Engineer: The target is phage tail protein X: MRRVRSIAGDSVNLLLYRELECCDDASEQALWLLNPGLAEWGPVLPAGVWVALPEVDLKPVAPAPVSAWD

The starting binder is an antibody Fv: VH: EVQLVESGGGLVQPGRSLRLSCTASGFTLKNTYMSWVRQAPGKGLEWVAEILLVEVYLHTEYAESVKGRFTISRDDSKSIVYLQMNSLRTEDTALYYCTRTEQEHIIETLILTFYMDVWGKGTTVTVSS VL: DIQMTQSPSSVSASVGDRVTITCRASQSIDYNLNWYQQKPGKAPKLLIYAANRLQSGVPSRFSGSGSGTDFTLTISSLQPEDFASYFCQQDESDEYTFGGGTKVEME

Predicted complex (target, then binder):
């Protein structure tokens, strides 16, 4: 399980975007469930908190349908 | 009461397969780390594999000694964790424990720790010709 | 991978003795170390996690200390039920590893 340290002022969304280049609702929910005690810090983390990442099988974005006239 | 009960052990020849089952009761498998740990006769403990399912994210990890031969899986509707053991070798002979792994953020040290707080009684696998 | 070296491999002791078991990691693991007790024919039981935190229901005569590479489990006054094997385990890496164990036996 990949783990990273927070930077002062991180939100989970910012951390997800920085580390995984994604921040959809599924990734956020997974991060919260992977880190059950993390919410006690509030919406903004101090520096140096270890956070487990939902890296293994991120939910893929379905390919956009290809339209014959688009 | 939280309980883990292993089954499916037995005597098999090298190169054969076995599937172990771990039935959990007293808690939900949802969002919970589950692991297998083995102990060869008269030896120490060796972690084998872990599994976590969170939403659509499936995490599995394997010890190098079993990677490519063993597969951990789960059926949350039945509260069962499986260990499929293929291409068994004599060195896989052991008592196999199912464990629940808890995760905790420790404020004072800022670490994230993982510890096995519930263990089953184990099921014995003997690989011998 | 991270190797855990445990010493001594066995110790003979009497009820009332102070027993000290050490565990050394091949690289720094911060406070990511757990201690387990295993009695003959039984599954392991968690004693201490995060190097120094006592699991619920474990007697206060057990304590853990250390960080980085060197860790110690101490039993301040050995009781008859403490004759068992003790294992350290690191959880800093993705492949958890156990020490080789220390058998505490009656002198």
């Amino acid at each position: 399980m990949r783990r990273v340290r927070s930077i002062a002022g991180d939100s989970v969304n910012l951390l997800l975007y920085r580390e995984l280049e994604c921040c959809d609702d599924a990734s956020e929910q997974a991060l919260w469930l992977l880190n059950p005690g993390l919410a006690e810090w509030g919406p903004v983390l101090p520096a140096g908190v270890w956070v487990a990442l939902p890296e293994v099988d991120l939910k893929p974005v379905a390919p956009a349908p290809v339209s014959a006239w688009d | 009461e939280v309980q883990l009960v292993e089954s499916g052990g037995g005597l098999v020849q090298p190169g054969r397969s076995l599937r172990l089952s771990c039935t959990a009761s007293g808690f939900t498998l949802k969002n919970t780390y589950m692991s297998w740990v083995r102990q060869a006769p008269g030896k120490g403990l060796e972690w084998v594999a872990e599994i976590l399912l969170v939403e659509v994210y499936l995490h599995t990890e394997y010890a190098e000694s079993v990677k490519g031969r063993f597969t951990i899986s789960r059926d949350d509707s039945k509260s069962i964790v499986y260990l499929q053991m293929n291409s068994l070798r004599t060195e896989d002979t052991a008592l196999y424990y199912c464990t629940r792994t808890e995760q905790e953020h420790i404020i004072e040290t800022l670490i994230l720790t993982f510890y096995m707080d519930v263990w089953g009684k184990g099921t014995t696998v003997t690989v011998s010709s | 991978d991270i190797q855990m070296t445990q010493s001594p491999s066995s110790v003979s002791a009497s009820v009332g003795d102070r027993v000290t078991i050490t565990c050394r990691a091949s690289q720094s693991i911060d406070y990511n170390l757990n201690w387990y007790q295993q009695k003959p024919g039984k599954a392991p039981k968690l004693l201490i996690y995060a190097a120094n935190r006592l699991q619920s229901g474990v007697p206060s005569r057990f304590s853990g200390s250390g960080s980085g590479t060197d860790f110690t489990l101490t039993i301040s006054s050995l009781q008859p039920e403490d004759f068992a094997s003790y294992f350290c385990q690191q959880d800093e890496s993705d492949e958890y590893t156990f020490g080789g164990g220390t058998k505490v036996e009656m002198e």

How does it sit on the target?

Analyst: The heavy chain (HC) makes most of the contacts. Numbering sequentially along each chain, HC L52, V54 and Y57 in CDR-H2 cover a helical patch formed by target A30, L33 and L34. In CDR-H3, HC H105 hydrogen-bonds to target N35, HC I107 and L110 meet target W41, and HC F114 rests against target R3. CDR-L3 of the light chain (LC) adds hydrogen bonds to target M1 and R3. All structures and outcomes here are computed predictions of the interface, not measurements.

Engineer: What does HC L112F do in the first trial?

Analyst: Predicted binding is about unchanged, so the start remains the current lead. This CDR-H3 leucine only grazes target R3, N35, W50 and A52. A ring seems tolerated, though its placement is uncertain.

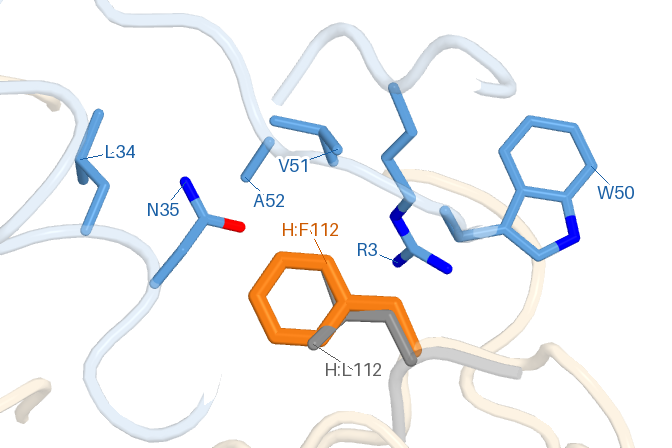
HC L112F laid onto the earlier pose near target R3, N35, W50 and A52, with the old side chain gray, the new one orange and target residues blue. In every panel, a dashed line is a polar contact in that particular model; only those that persist from model to model count as bonds in the text.

Engineer: And HC H59F, in CDR-H2?

Analyst: It ties in silico and is not kept. Histidine touches target M1, while phenylalanine also reaches target L34, P54 and L58. The pose shifts, adding hydrogen bonds elsewhere but breaking the one from HC H105 to target N35, so the changes may cancel.

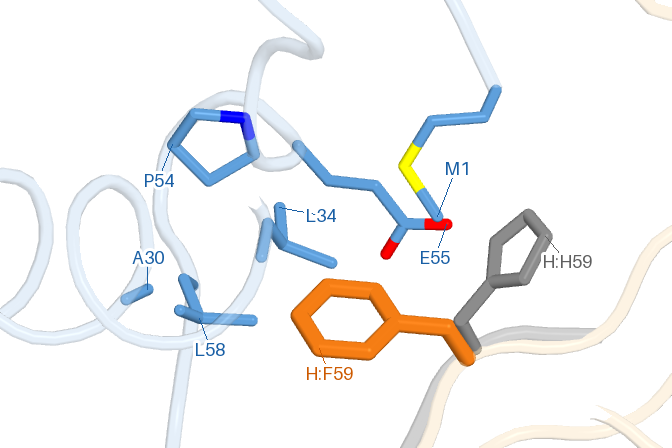
HC H59F near target M1, L34, P54 and L58, with the old binder laid onto the new pose.

Engineer: How does HC Y57N fare?

Analyst: It is a predicted loss. Tyrosine hydrogen-bonds to target S27 and lies against target A30, P54 and L58. Asparagine cannot be placed reliably, but is probably too small and polar to cover that surface.

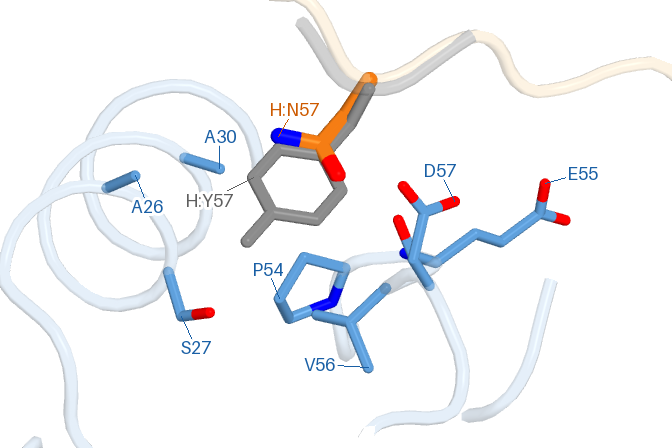
HC Y57N beside target S27, A30 and P54.

Engineer: What about HC L52I?

Analyst: It outperforms the start in silico and becomes the current lead. Leucine rests against target L34, whereas isoleucine only brushes target M1 and L34. However, HC H59 gains a hydrogen bond to the target M1 backbone, so the new shape may help a neighbor settle.

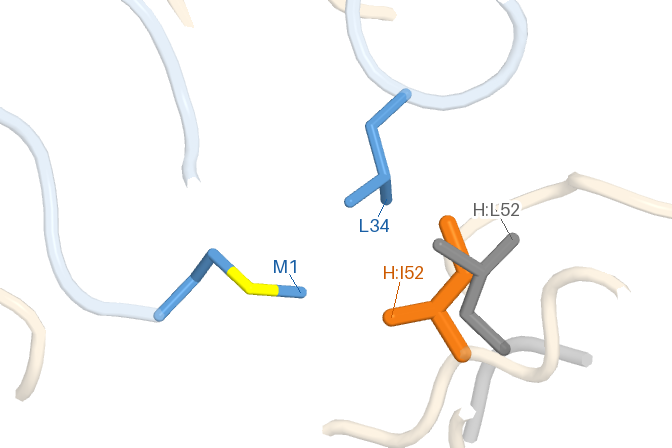
HC L52I beside target M1 and L34.

Engineer: What happens with HC Y57W/H59Y/H105K?

Analyst: It is predicted to weaken binding greatly. In the current lead, HC Y57 contacts target A30, P54 and V56, HC H59 bonds to target M1, and HC H105 bonds to target N35 and the W50 backbone. The replacements have no dependable pose, and none can be blamed individually.

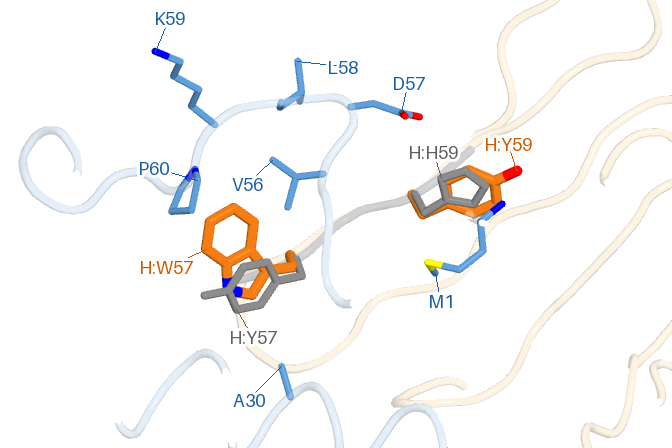
HC Y57W/H59Y laid onto the earlier pose near target M1, A30 and V56.

Engineer: And HC Y57W alone?

Analyst: It underperforms in silico, though less than the triple. Tryptophan's position is uncertain, but its double ring may be too bulky for tyrosine's place against target A30, P54 and V56.

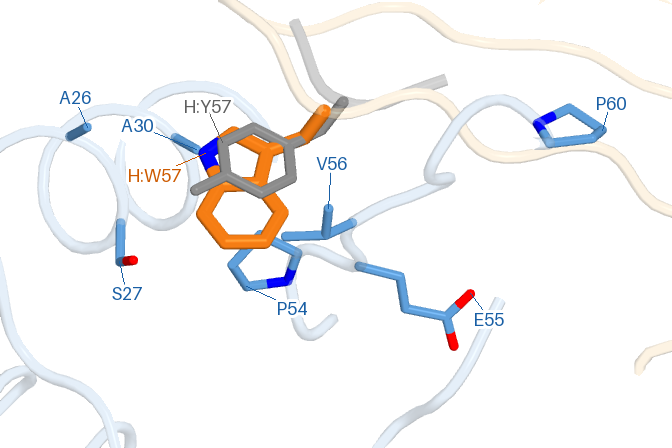
HC Y57W near target A30, P54 and V56.

Engineer: How about HC I52R/F114A with LC E92D?

Analyst: The combination is a predicted loss, with uncertain geometry. It puts a charge near hydrophobic target L34, removes the ring lying against target R3, and shortens an LC residue whose backbone bonds to that arginine. Any of these could contribute.

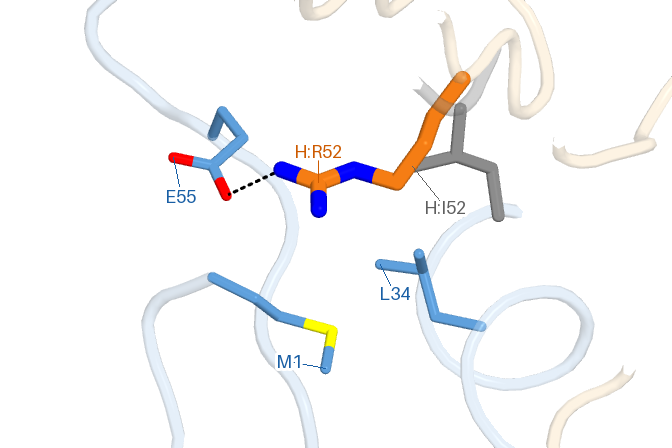
HC I52R near target M1, L34 and E55.

Engineer: What does HC E104Q do in CDR-H3?

Analyst: It is neutral in silico and is not carried forward. Neither side chain holds a steady target contact, so the charge seems to matter little. HC I107 picks up contact with target E40, without evident benefit.

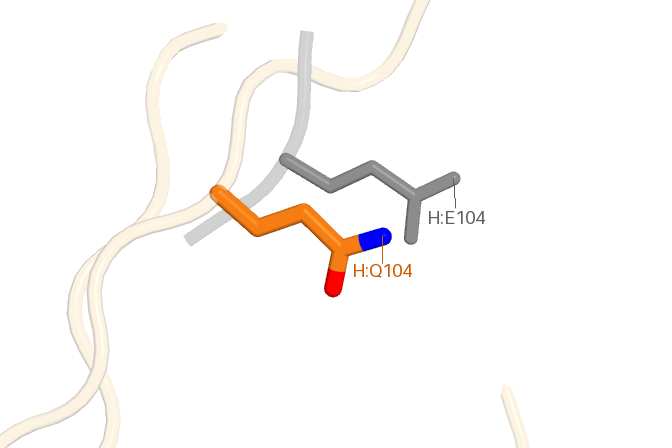
HC E104Q, with no target residue close enough to draw.

Engineer: And HC Q103P/L112P with LC D94Y?

Analyst: That trial gives a large predicted loss. In the current lead, HC Q103 bonds to the target L34 backbone, HC L112 leans on target R3, and LC D94 forms a salt bridge with that arginine and bonds to the target M1 backbone. Tyrosine removes the charge and prolines could distort CDR-H3, but the pose and the cause are unresolved.

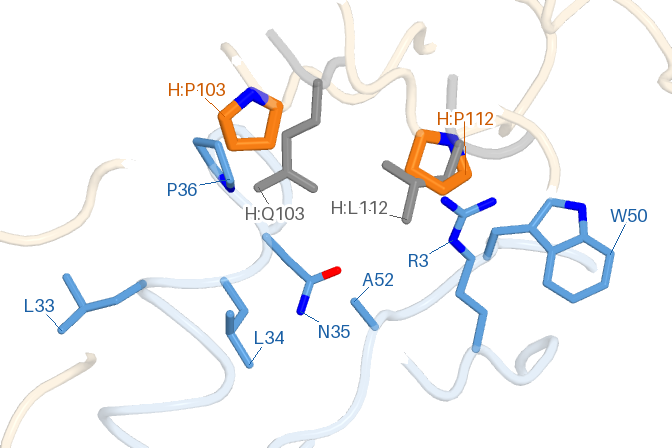
HC Q103P/L112P near target R3, L34, P36 and W50.

Engineer: How does HC L112I compare?

Analyst: It is predicted to weaken binding sharply. Leucine contacts target R3, while isoleucine cannot be placed reliably. Since phenylalanine is tolerated in the starting design, the trouble may be branching next to the backbone rather than size.

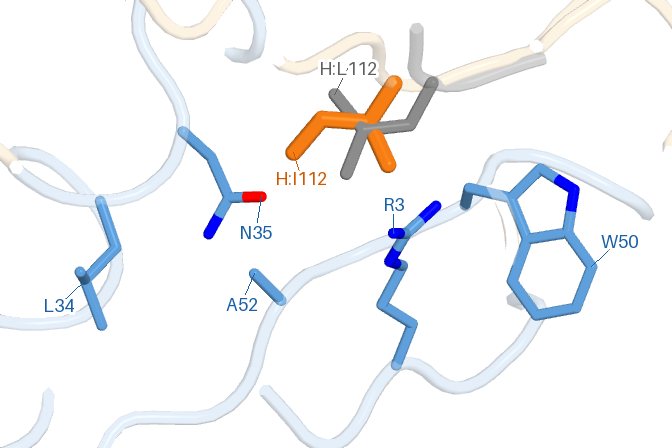
HC L112I near target R3, N35, W50 and A52.

Engineer: What about HC L58F/I107V with LC S93A?

Analyst: It underperforms heavily in silico. HC L58 shares a backbone hydrogen bond with target D57, HC I107 sits against target W41, and LC S93 skims target R3. Without a trustworthy pose for the variant, it is unclear which contact suffers.

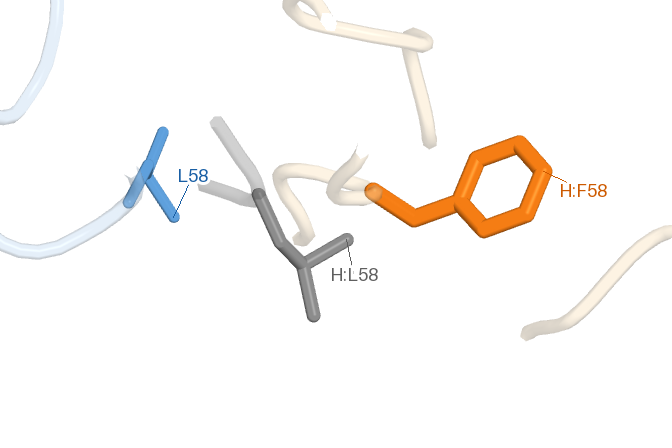
HC L58F beside the target's own L58.

Engineer: And HC Y33V/I52T with LC D94R?

Analyst: This is also a large predicted loss. HC Y33, in CDR-H1, and HC I52 lightly touch target M1 and L34. LC D94R replaces the salt-bridge partner of target R3 with a like charge. Repulsion is plausible, but the geometry is uncertain and that mutation is not isolated.

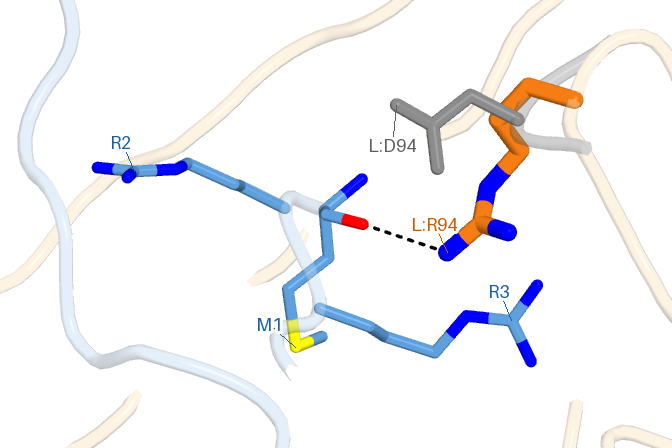
LC D94R near target M1, R2 and R3.

Engineer: What does HC L58F do by itself?

Analyst: It is predicted to weaken binding greatly, so it could account for the loss in its earlier triple. Leucine's bond to target D57 uses the backbone, which phenylalanine also has, and the new pose is uncertain. The contacts do not explain this result.

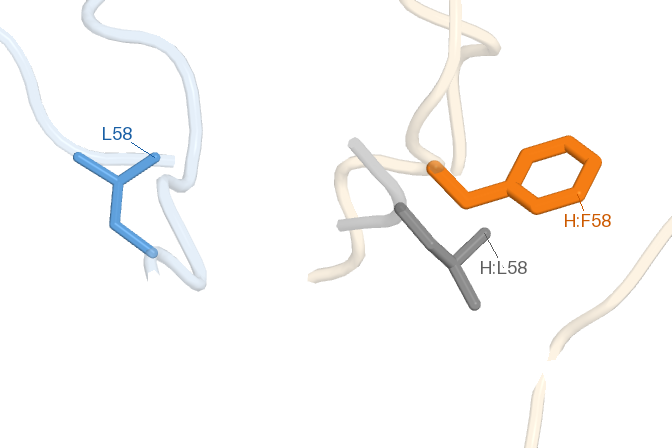
The single mutation HC L58F beside target L58.

Engineer: How does HC E55G/Q103P/E104Q fare?

Analyst: It is a predicted gain, and all three mutations join HC L52I in the current lead. HC G55 gives up glutamate's contacts with target Q29 and L33. HC P103 trades a hydrogen bond to the target L34 backbone for nonpolar contact with target P36, while HC Q104 still has no steady partner. Elsewhere, HC Y33 and I52 engage target L34 and HC L110 reaches target V49, as HC L58 and T60 lose their bonds to target D57. HC E104Q is neutral alone, which points toward the other two mutations without separating them.

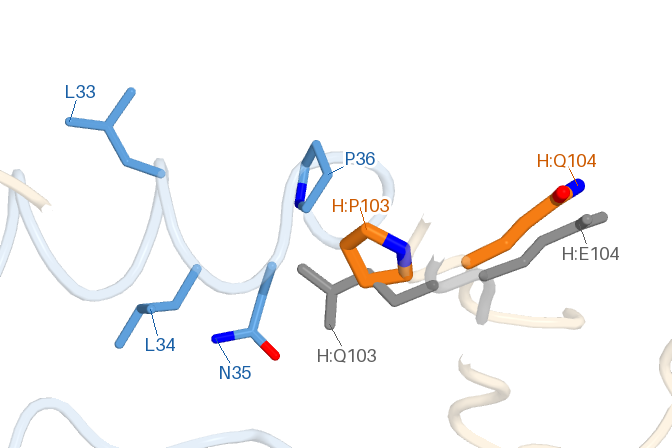
HC Q103P/E104Q near target L33, L34, N35 and P36.

Engineer: What about HC L110V?

Analyst: It outperforms the current lead by a wide margin in silico and replaces it. Leucine contacts target G48 and V49 and shares a backbone bond with target W50, whereas valine nestles against target W41 and V49. HC H105 gains a backbone bond to target P36 and contact with target G37, and HC Y33 swaps its bond to target L34 for packing. The shorter hydrophobic side chain may let CDR-H3 seat more closely.

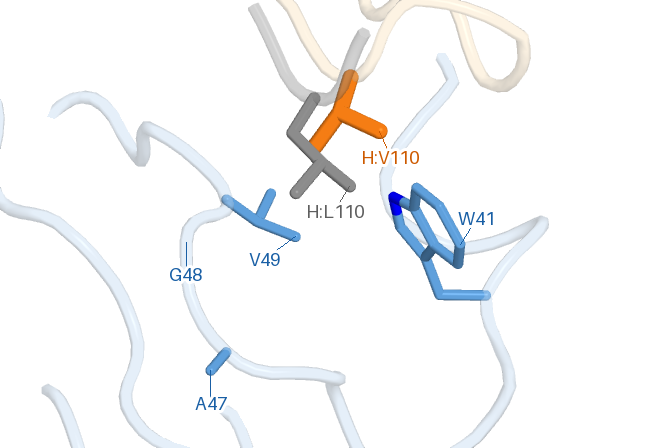
HC L110V beside target W41, G48 and V49.

Engineer: And HC Y57V?

Analyst: The result is a large predicted loss. Tyrosine now spans target S27, A30, P54 and E55. Valine's placement is uncertain, but it probably lacks the reach, suggesting that hydrophobicity alone is not enough.

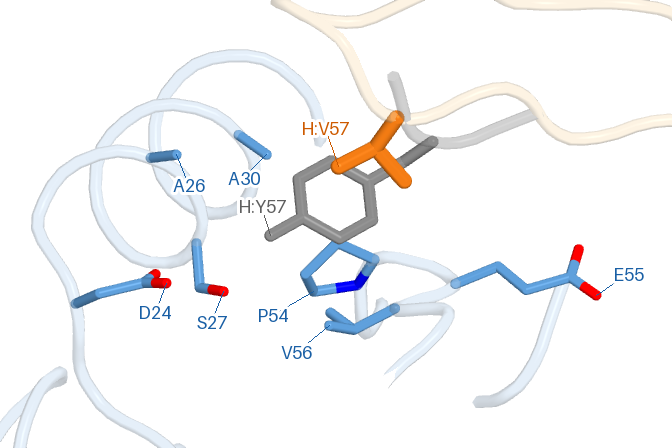
HC Y57V near target S27, A30, P54 and E55.

Engineer: What happens with HC Y57F/H105N/I107P?

Analyst: It underperforms severely in silico, with no reliable pose. Besides removing the tyrosine hydroxyl, it replaces the histidine lying along target N35 through L38 and the isoleucine against target E40 and W41. Asparagine may cover less and proline may bend the loop, but this trial cannot separate the effects.

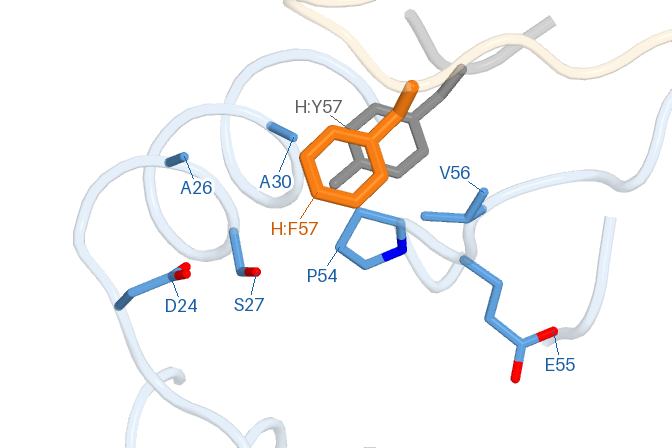
HC Y57F, from the triple mutation, near target S27, A30 and P54.

Engineer: And HC Y57F alone?

Analyst: Predicted binding holds level, and the current lead stays. Phenylalanine keeps tyrosine's packing partners and adds target A26 and V56. The hydroxyl thus seems dispensable, and the triple's loss probably involves HC H105N, I107P or both.

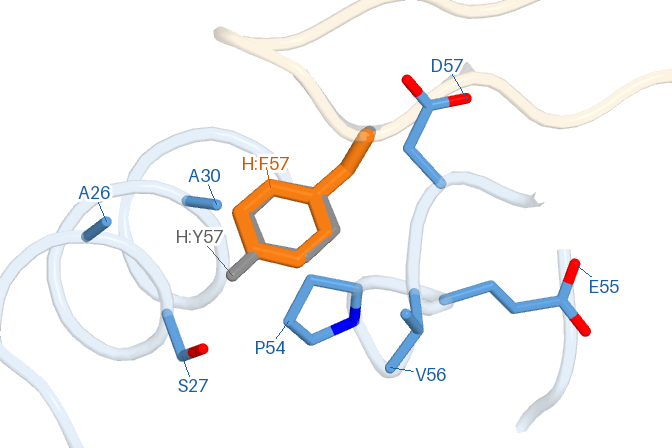
HC Y57F alone near target A26, S27, A30, P54 and V56.

Engineer: Which design ranks best overall?

Analyst: The one carrying HC L52I/E55G/Q103P/E104Q/L110V, a large predicted gain over the start with a confidently modelled interface. Its sequence is: VH: EVQLVESGGGLVQPGRSLRLSCTASGFTLKNTYMSWVRQAPGKGLEWVAEIILVGVYLHTEYAESVKGRFTISRDDSKSIVYLQMNSLRTEDTALYYCTRTEPQHIIETVILTFYMDVWGKGTTVTVSS VL: DIQMTQSPSSVSASVGDRVTITCRASQSIDYNLNWYQQKPGKAPKLLIYAANRLQSGVPSRFSGSGSGTDFTLTISSLQPEDFASYFCQQDESDEYTFGGGTKVEME

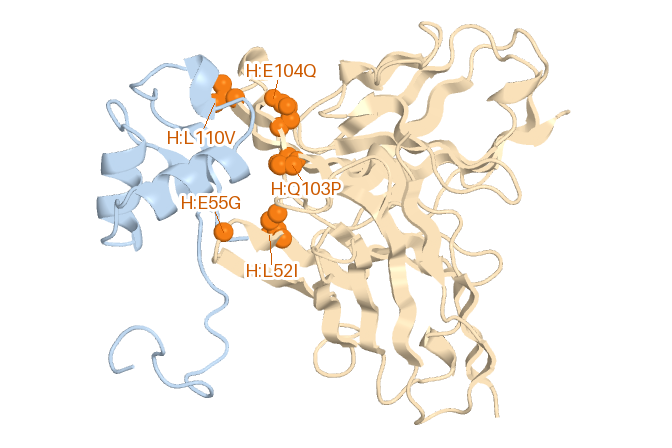
The whole final complex, with the target pale blue, the binder pale orange and side chains that differ from the start as orange spheres.

Engineer: So what does this target want from a binder?

Analyst: The predictions favor a six-membered aromatic ring at HC 57, against target A30 and P54, and compact hydrophobic side chains at two other sites: isoleucine at HC 52 near target L34 and, above all, valine at HC 110 against target W41 and V49. Single mutations support each of these.

The favored design also places HC V54 on the target's helical patch, HC P103 against target P36, HC H105 along target N35 through L38, and HC I107 against target W41. Aromatic HC F114 and acidic LC D94 hold target R3. These preferences rest on contacts or combined mutations, so they are less certain.

The predictions argue against small side chains or tryptophan at HC 57, phenylalanine at HC 58 and isoleucine at HC 112. More tentatively, they disfavor replacing HC H105 or giving up the negative charge at LC 94.